# Shaping a nanobody against a DjlA N-terminal domain protein

## The starting interface

The target is a bacterial co-chaperone DjlA N-terminal domain-containing protein, and the binder is a nanobody. All structures and outcomes here come from prediction, so effects on binding are plausible estimates, not measurements.

Target sequence: MYALRLEPEFINNLTPEGRRWLARAVVNMINIDGKLDPNEMPYMHDAVILIDEMERTELLENAQKRKYMDLPNLTTDRKYVGELLYYFASIVAADSKISPSEVEFLKALGAKLGLPEQAVQDALDWTTKYLELQKIRLDSEIELANISPLYQTVESKLHEIDAQRK

Starting nanobody: QVQLVESGGGLVQAGGSLRLSCAASGFTSSDSFMYWYRQAPGKEREWVAAIIELLSMIRYADSVKGRFTISRDNAKNTVYLQMNSLKPEDTAVYYCNVNVYTGIGRYPTYWGQGTQVTVSA

This is the structural model for those sequences.
């Protein structure tokens, strides 16, 4: 599944307060339905590593006890509120079934970001279409691999180049 | 080069036990999310258990709670699945799966070849 990713530039530019806000929002998101889906583990791991080690204990306790964390209005990082909104919208949309509770969570999150409900609906609509298009692209790439004898060779060479840069 | 090699599958009578192993290499165990999945004939692959060290979390699918135990030997980078009180519905190919953390939002996924578990009535 191709949910939107947090780009390193975005992460590096968040203030400590923005990082704490993001981590708390992730905990609240994964606690919506009371289940810990294995597909949500990377999002939780990202939340944990974004914050100070001393602050991680509270975050993890609330996640384990299925308790919502206090989430204040975000008054810092104002130029990134759109990216934050779309990140959470993409996580919600990554599952093919979007529950009413997830929609209400996004609306509440958007309010904490100082955004109108229409912006939240637009983000959800956009990310749903984006993920549908990514699935179409993936299906086409798989079909083309069955036609093109060079596809596996190209992927292998790109992987080798990327590995050498590390 | 990430490698996952499952072993320990076989044929067992209902009520019996098996212990699966997944030997992993090519990544640091503290940066990994280790999972067991299974796929019965004609069914979709389903998640069975997870162990995530940084999150101090071990989780099980409801269908196996109380019967299966996931554990880890950090020195050998090996994950185990102890399967007790086996039922015919546990018959499946069991797969080891890992998400390797390489950076925020970057969790490449790797699968083992699978090991067959057959539980006879």
């Amino acid at each position: 599944m191709y949910a939107l990713r947090l780009e390193p530039e975005f992460i590096n530019n968040l203030t400590p307060e923005g990082r704490r806000w993001l981590a708390r929002a992730v905990v609240n998101m994964i606690n919506i339905d009371g289940k810990l889906d294995p597909n949500e583990m990377p999002y939780m791991h990202d939340a944990v590593i974004l914050i100070d080690e001393m602050e991680r204990t509270e975050l993890l306790e609330n996640a384990q006890k299925r308790k919502y964390m206090d989430l204040p209005n975000l008054t810092t990082d104002r130029k990134y509120v759109g990216e934050l909104l779309y990140y959470f919208a993409s996580i919600v949309a990554a599952d093919s079934k979007i529950s009413p509770s997830e929609v209400e969570f996004l609306k509440a999150l958007g309010a904490k970001l100082g955004l109108p409900e229409q912006a939240v609906q637009d983000a959800l609509d956009w990310t749903t279409k984006y993920l549908e298009l990514q699935k179409i692209r993936l299906d086409s790439e798989i079909e083309l691999a069955n036609i093109s004898p060079l596809y596996q060779t190209v992927e292998s060479k790109l992987h080798e180049i990327d590995a050498q840069r590390k | 080069q990430v490698q996952l090699v499952e072993s320990g599958g076989g044929l067992v009578q209902a009520g019996g036990s098996l212990r699966l192993s997944c030997a992993a290499s090519g990544f640091t165990s503290s940066d990994s999310f280790m999972y067991w999945y299974r796929q019965a004939p004609g069914k979709e692959r389903e998640w069975v258990a997870a162990i995530i060290e940084l999150l101090s979390m071990i989780r099980y699918a409801d269908s196996v709670k109380g019967r299966f135990t996931i554990s880890r030997d950090n020195a050998k980078n090996t994950v185990y699945l102890q399967m007790n009180s086996l039922k015919p519905e546990d018959t499946a190919v069991y797969y080891c799966n890992v998400n390797v953390y390489t950076g925020i939002g970057r969790y490449p996924t790797y699968w083992g070849q699978g090991t067959q578990v057959t539980v006879s009535a």

Numbering is sequential along each chain, not an antibody scheme. The nanobody's CDR1 and CDR2 gather around the target's helical Met41, with CDR2 reaching toward Leu60 and Gln64. CDR3 covers target Pro42 through Leu50, its Ile104 also reaching target Leu6 and Ile11. Framework Trp47 rests on target Pro38.

## Around the target's Asp46 and Met41

What does I52Y+G105S do? In CDR2, Ile52 lies against target Met41; in CDR3, Gly105 hydrogen-bonds through its backbone to target Asp46.

Result: The design is predicted to bind more tightly and becomes the current lead. Tyr52 stays on Met41. Ser105 keeps the backbone bond, meets target Arg5, and adds hydrogen bonds to Asp46 and the target's Leu6 backbone. Its hydroxyl plausibly suits this polar spot, though either substitution could contribute.

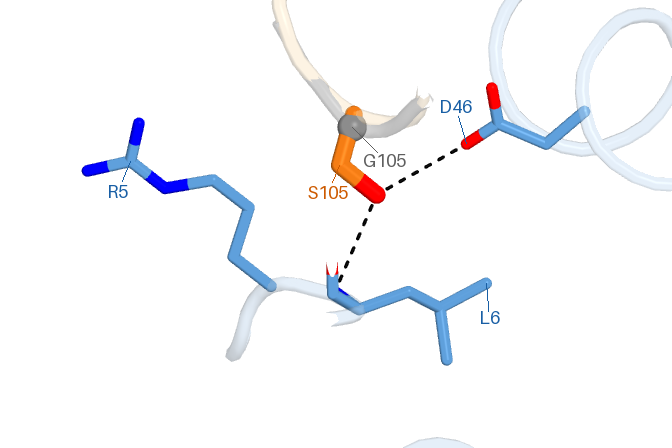
G105S near target Arg5, Leu6 and Asp46, with the old residue gray, the new one orange and the target blue. Each close-up shows one of several predicted models, with close polar atoms joined by dashes; the text counts only contacts that most of the models share.

How does F33S+Y35H+L55Y fare? In CDR1, Phe33 covers target Met41, Pro42 and His45, and Tyr35 touches target Pro38. CDR2's Leu55 contacts target Met41, Met44, His45, Val48 and Leu60.

Result: This combination outperforms in silico and is carried forward. Ser33 and His35 both meet Met41. Tyr55 retains Val48 and Leu60, and its backbone bonds to target Gln64. Binder Tyr52 gains a hydrogen bond to His45, so smaller CDR1 residues may let CDR2 settle differently.

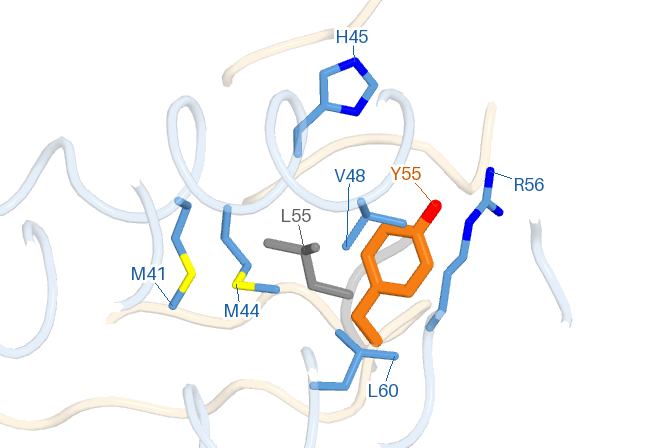
L55Y with target Met41, Met44, His45, Val48 and Leu60.

What follows from M57L+N99E+Y107V? CDR2's Met57 sits against target Met41, Met44 and Ala63. In CDR3, Asn99 grazes target Pro42 and Tyr107 rests on it.

Result: Binding is predicted to weaken greatly. Leu57 adds target Gln64 and Glu99 meets Pro42, which Val107 only brushes. Binder His35 and Ala50 leave Met41 and Tyr37 leaves target Pro38, suggesting a shift in seating.

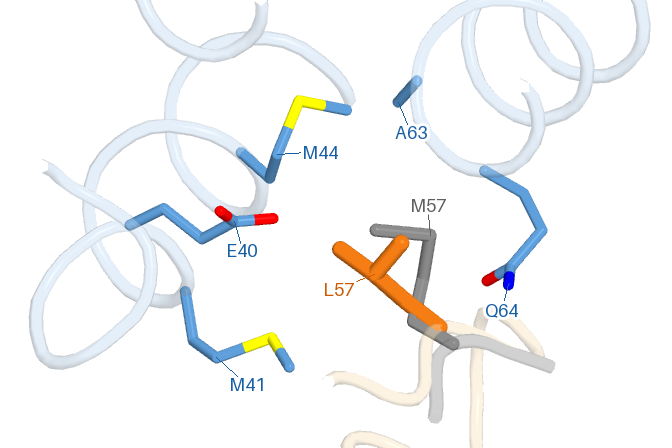
M57L with target Met41, Met44, Ala63 and Gln64.

And M57L+N99E alone, replacing the same methionine and asparagine while Tyr107 stays?

Result: The design underperforms in silico, though less severely, so Y107V appears costly in that combination. Leu57 and Glu99 make the same contacts as before, which do not explain the decline. A negative charge at 99 may be unwelcome on this acidic target face.

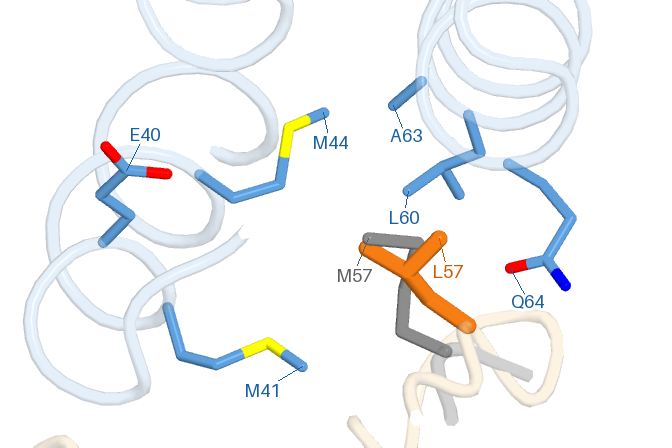
M57L with target Met41, Met44, Leu60, Ala63 and Gln64.

What about S105G+R106W in CDR3? Ser105 links target Leu6 and Asp46, while Arg106 sits near the like-charged target Arg5.

Result: The pair is predicted to be very harmful. Trp106 lies against Arg5, removing the repulsion, but Gly105 keeps only its backbone bond to Asp46. Losing the hydroxyl is a likely cost, although tryptophan's bulk may also matter.

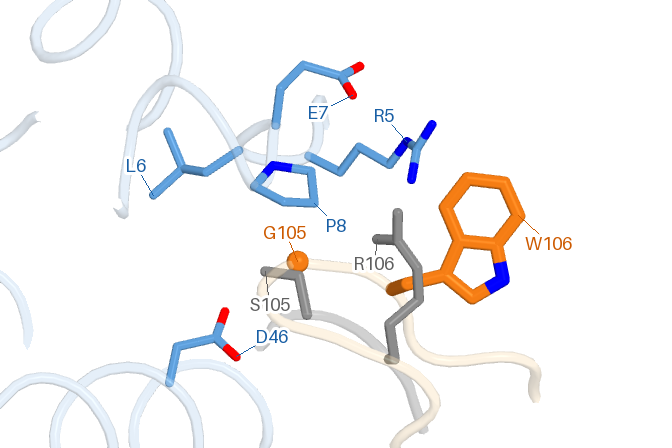
S105G+R106W with target Arg5, Leu6, Glu7, Pro8 and Asp46.

## CDR2 and its neighbours

How does Y55I+R106E+Y107A compare? Tyr55 touches target Val48 and Leu60 and bonds to Gln64. Arg106 neighbours target Arg5, and Tyr107 rests on target Pro42.

Result: It is far inferior by the score. Ile55 adds target Met44 but loses the Gln64 bond, Glu106 hardly reaches Arg5, and Ala107 moves to target Tyr2. Binder Ser33 and His35 leave target Met41, which may account for part of the loss.

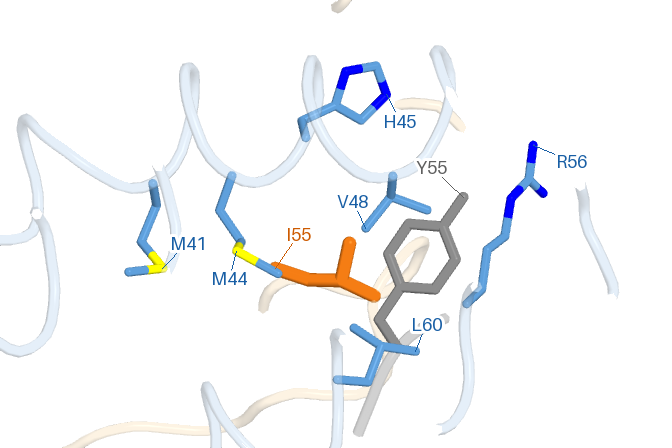
Y55I with target Met41, Met44, His45, Val48 and Leu60.

What happens with Y55M+M57V? Together, Tyr55 and Met57 cover target Met41, Met44, Val48, Leu60 and Ala63.

Result: Much weaker binding is predicted. Met55 adds target His45 but drops the bond to target Gln64, and Val57 reaches only Met41. Binder Tyr52 also loses its His45 bond. Valine is probably too short for this hydrophobic patch.

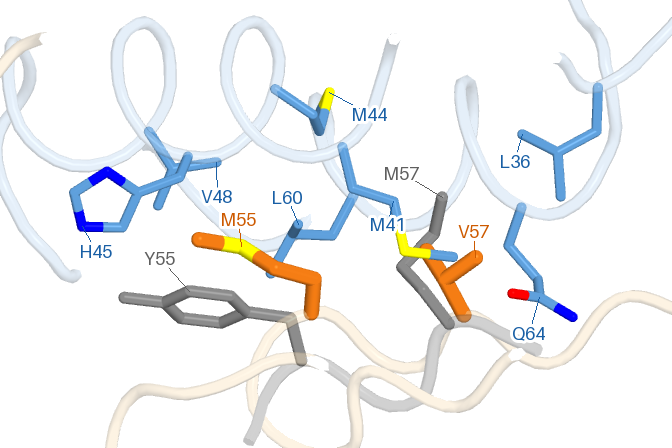
Y55M+M57V with target Met41, His45, Val48, Leu60 and Gln64.

Next, what of A50I+S56L+M57R+R59E? Ala50 and Met57 touch target Met41, and Ser56 skims target Gln64. Arg59 forms a salt bridge with target Glu40 and bonds to the target's Ala63 backbone.

Result: The design underperforms badly in silico, with no reliable placement on the target. Charge in a hydrophobic patch and glutamate facing Glu40 are plausible causes, but neither is isolated.

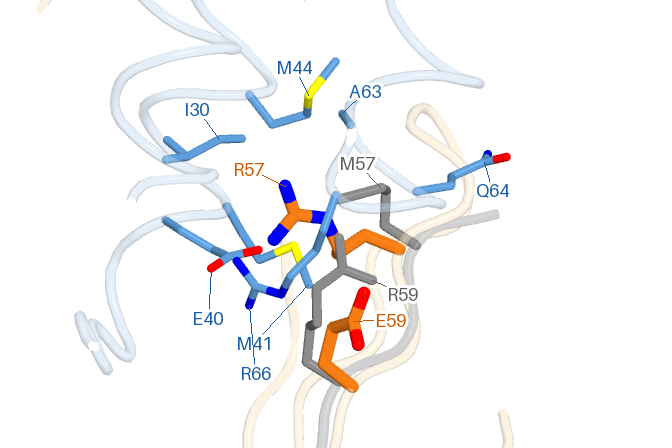
M57R+R59E, overlaid on the earlier design's pose, with target Glu40, Met41, Met44, Ala63 and Arg66.

What is the effect of D31N+S56G? CDR1's Asp31 only grazes target His45, as Ser56 does target Gln64.

Result: These substitutions are predicted to weaken binding sharply. Neither new residue holds a lasting contact, and Gln64 trades its bond with binder Tyr55 for one with Arg59. The contacts hardly explain so large a drop; glycine may loosen CDR2.

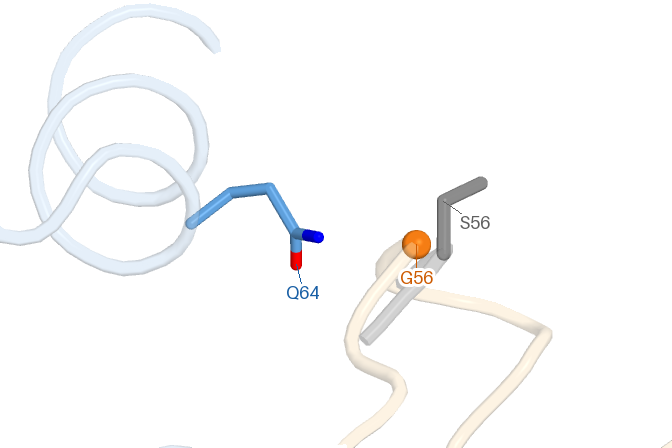
S56G beside target Gln64.

Where does E53G+M57L+Y107V+P108N land? Glu53 in CDR2 and Pro108 in CDR3 make no consistent target contact. Met57 touches target Met41, Met44 and Ala63, and Tyr107 touches target Pro42.

Result: It is superior by the score and becomes the current lead. Leu57 adds target Gln64, and Val107 meets target Tyr2. Binder Tyr52 takes over target Val48 and Leu60 from Tyr55, while Ser56 also reaches Leu60. Gly53 and Asn108 remain out of contact but may reshape their loops. M57L and Y107V both appeared in a losing design, so context seems to matter.

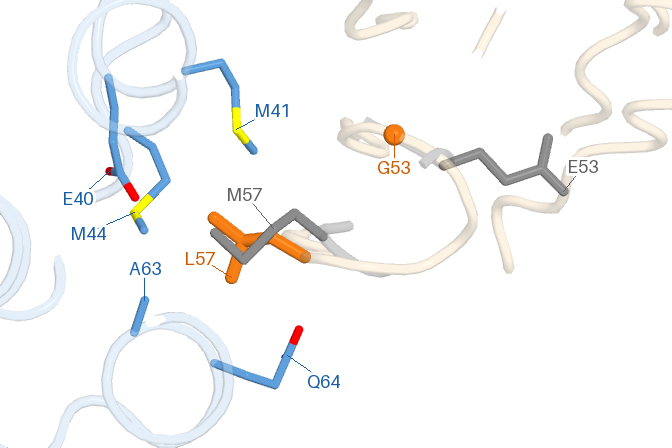
M57L+E53G with target Met41, Met44, Ala63 and Gln64.

## Across the three CDRs

What does D31N+Y52I+S105G bring? Asp31 brushes target His45. Tyr52 bonds to His45 and also covers target Met41, Val48 and Leu60, while Ser105 bonds to target Leu6 and Asp46.

Result: The change is predicted to be highly harmful, and the binding position becomes uncertain. Restoring the original residues at 52 and 105 removes hydroxyls from both loops, probably undoing useful anchors.

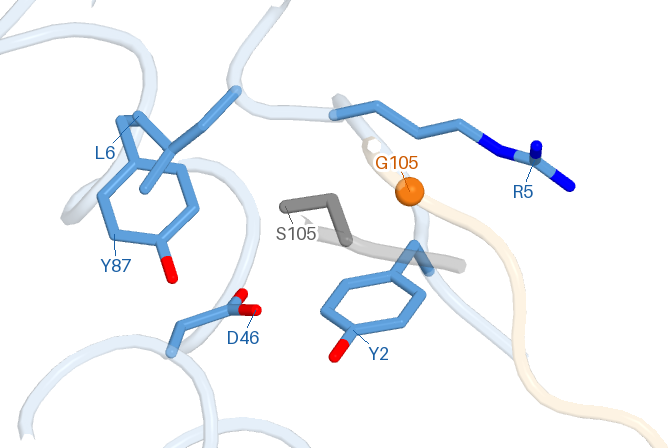
S105G, overlaid on the earlier design's pose, with target Tyr2, Arg5, Leu6 and Asp46.

How about S33L+I58G+G103R? Ser33 touches target Met41, Ile58's backbone bonds to target Gln64, and Gly103 skims target Asp46 and Ile49.

Result: This design is predicted to bind far more weakly, without a dependable docking arrangement. Arginine may crowd CDR3, and glycine may unsettle the backbone at 58; individual effects are unresolved.

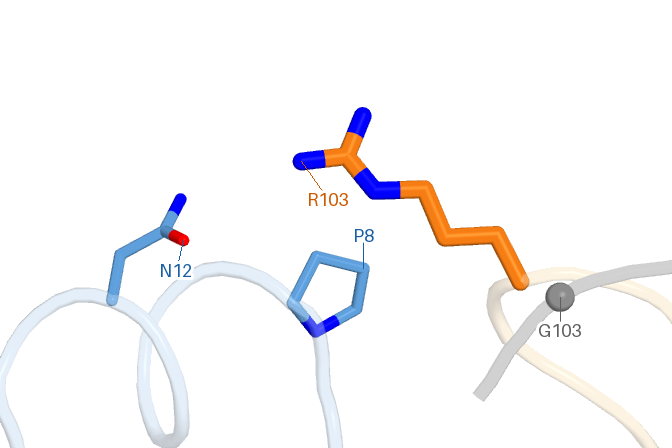
G103R, overlaid on the earlier design's pose, with target Pro8 and Asn12.

What comes of R59Y+Y101T+R106V? Arg59 and Arg106 form salt bridges with target Glu40 and Glu7, respectively, and CDR3's Tyr101 covers target Pro42 and His45.

Result: By the score it is greatly inferior, and the model cannot place it with confidence. Giving up both charge partners and an aromatic surface likely removes too much at once.

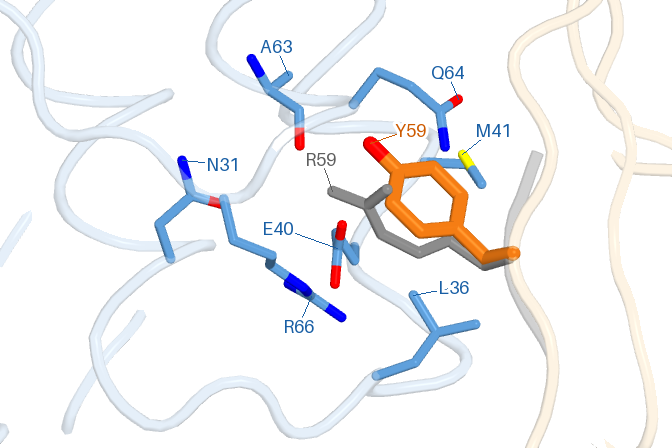
R59Y, overlaid on the earlier design's pose, with target Glu40, Met41, Ala63, Gln64 and Arg66.

How does L57F+S105N perform? Leu57 contacts target Met41, Met44, Ala63 and Gln64. Ser105 nestles against target Tyr2, Arg5 and Leu6, bonding to Leu6 and Asp46.

Result: Weaker binding is predicted. Phe57 adds target Leu60. Asn105 still bonds to Leu6, but loses serine's close packing and holds Asp46 only through its backbone. The amide may fit less well than a hydroxyl.

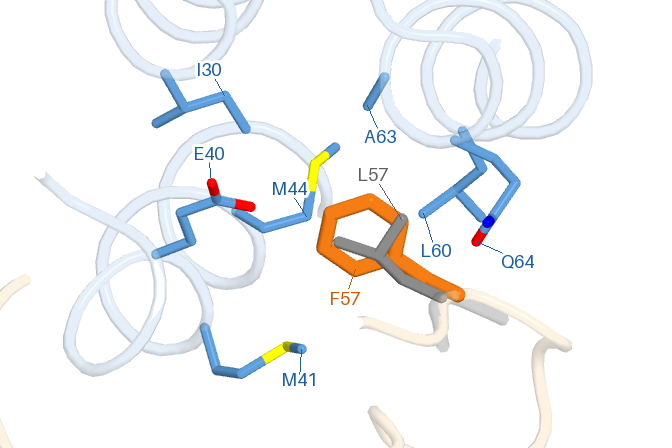
L57F with target Met41, Met44, Leu60, Ala63 and Gln64.

What results from Y52F+S105E? Tyr52 bonds to target His45 and reaches Val48 and Leu60; Ser105 bonds to target Asp46 and Leu6.

Result: It underperforms by a wide margin in silico. Phe52 keeps target Met41 and His45 but loses the hydrogen bond, Val48 and Leu60. Glu105 gains a salt bridge to target Arg5 yet sits beside the negative Asp46. Both changes plausibly hurt.

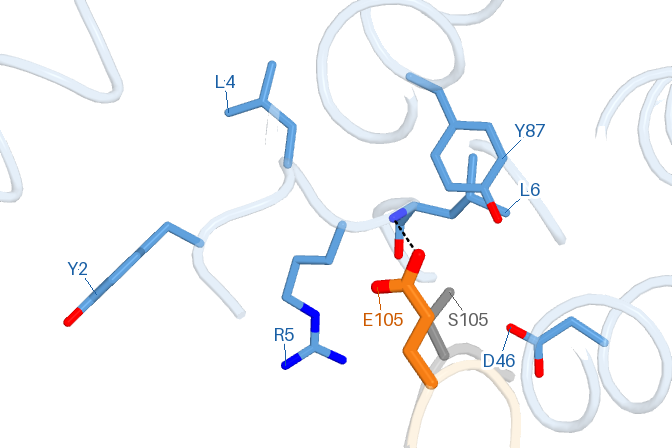
S105E with target Tyr2, Arg5, Leu6 and Asp46.

## The whole interface

The best design carries F33S+Y35H+I52Y+E53G+L55Y+M57L+G105S+Y107V+P108N and is predicted to bind much more tightly than the starting nanobody, with a confidently modelled interface.

Final nanobody: QVQLVESGGGLVQAGGSLRLSCAASGFTSSDSSMHWYRQAPGKEREWVAAIYGLYSLIRYADSVKGRFTISRDNAKNTVYLQMNSLKPEDTAVYYCNVNVYTGISRVNTYWGQGTQVTVSA

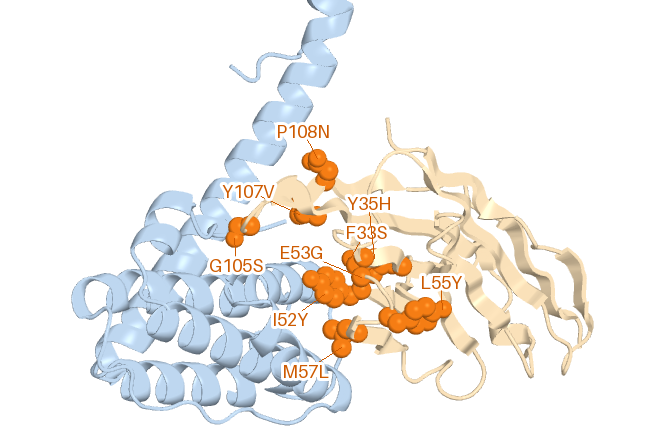
The final complex, with the target pale blue, the binder pale orange and side chains that differ from the start as orange spheres.

In CDR2, the predictions favor tyrosine at 52, bonding to target His45 and covering Val48 and Leu60, and leucine or methionine at 57 against target Met41 and Met44. In CDR3, they favor a small hydroxyl side chain at 105 between target Leu6 and Asp46. The hydrophobic Ile104, never varied, sits among target Leu6, Ile11, Ile49 and Leu50. Arginines at 59 and 106 pair with target Glu40 and Glu7, Tyr101 covers target Pro42 and His45, and Ser33 and His35 flank target Met41.

The predictions argue against glutamate at 99 or 105, valine or arginine at 57, glycine at 56 or 58, and replacing Arg59 or Arg106. Each was tried only alongside other substitutions, so these cautions remain inferences.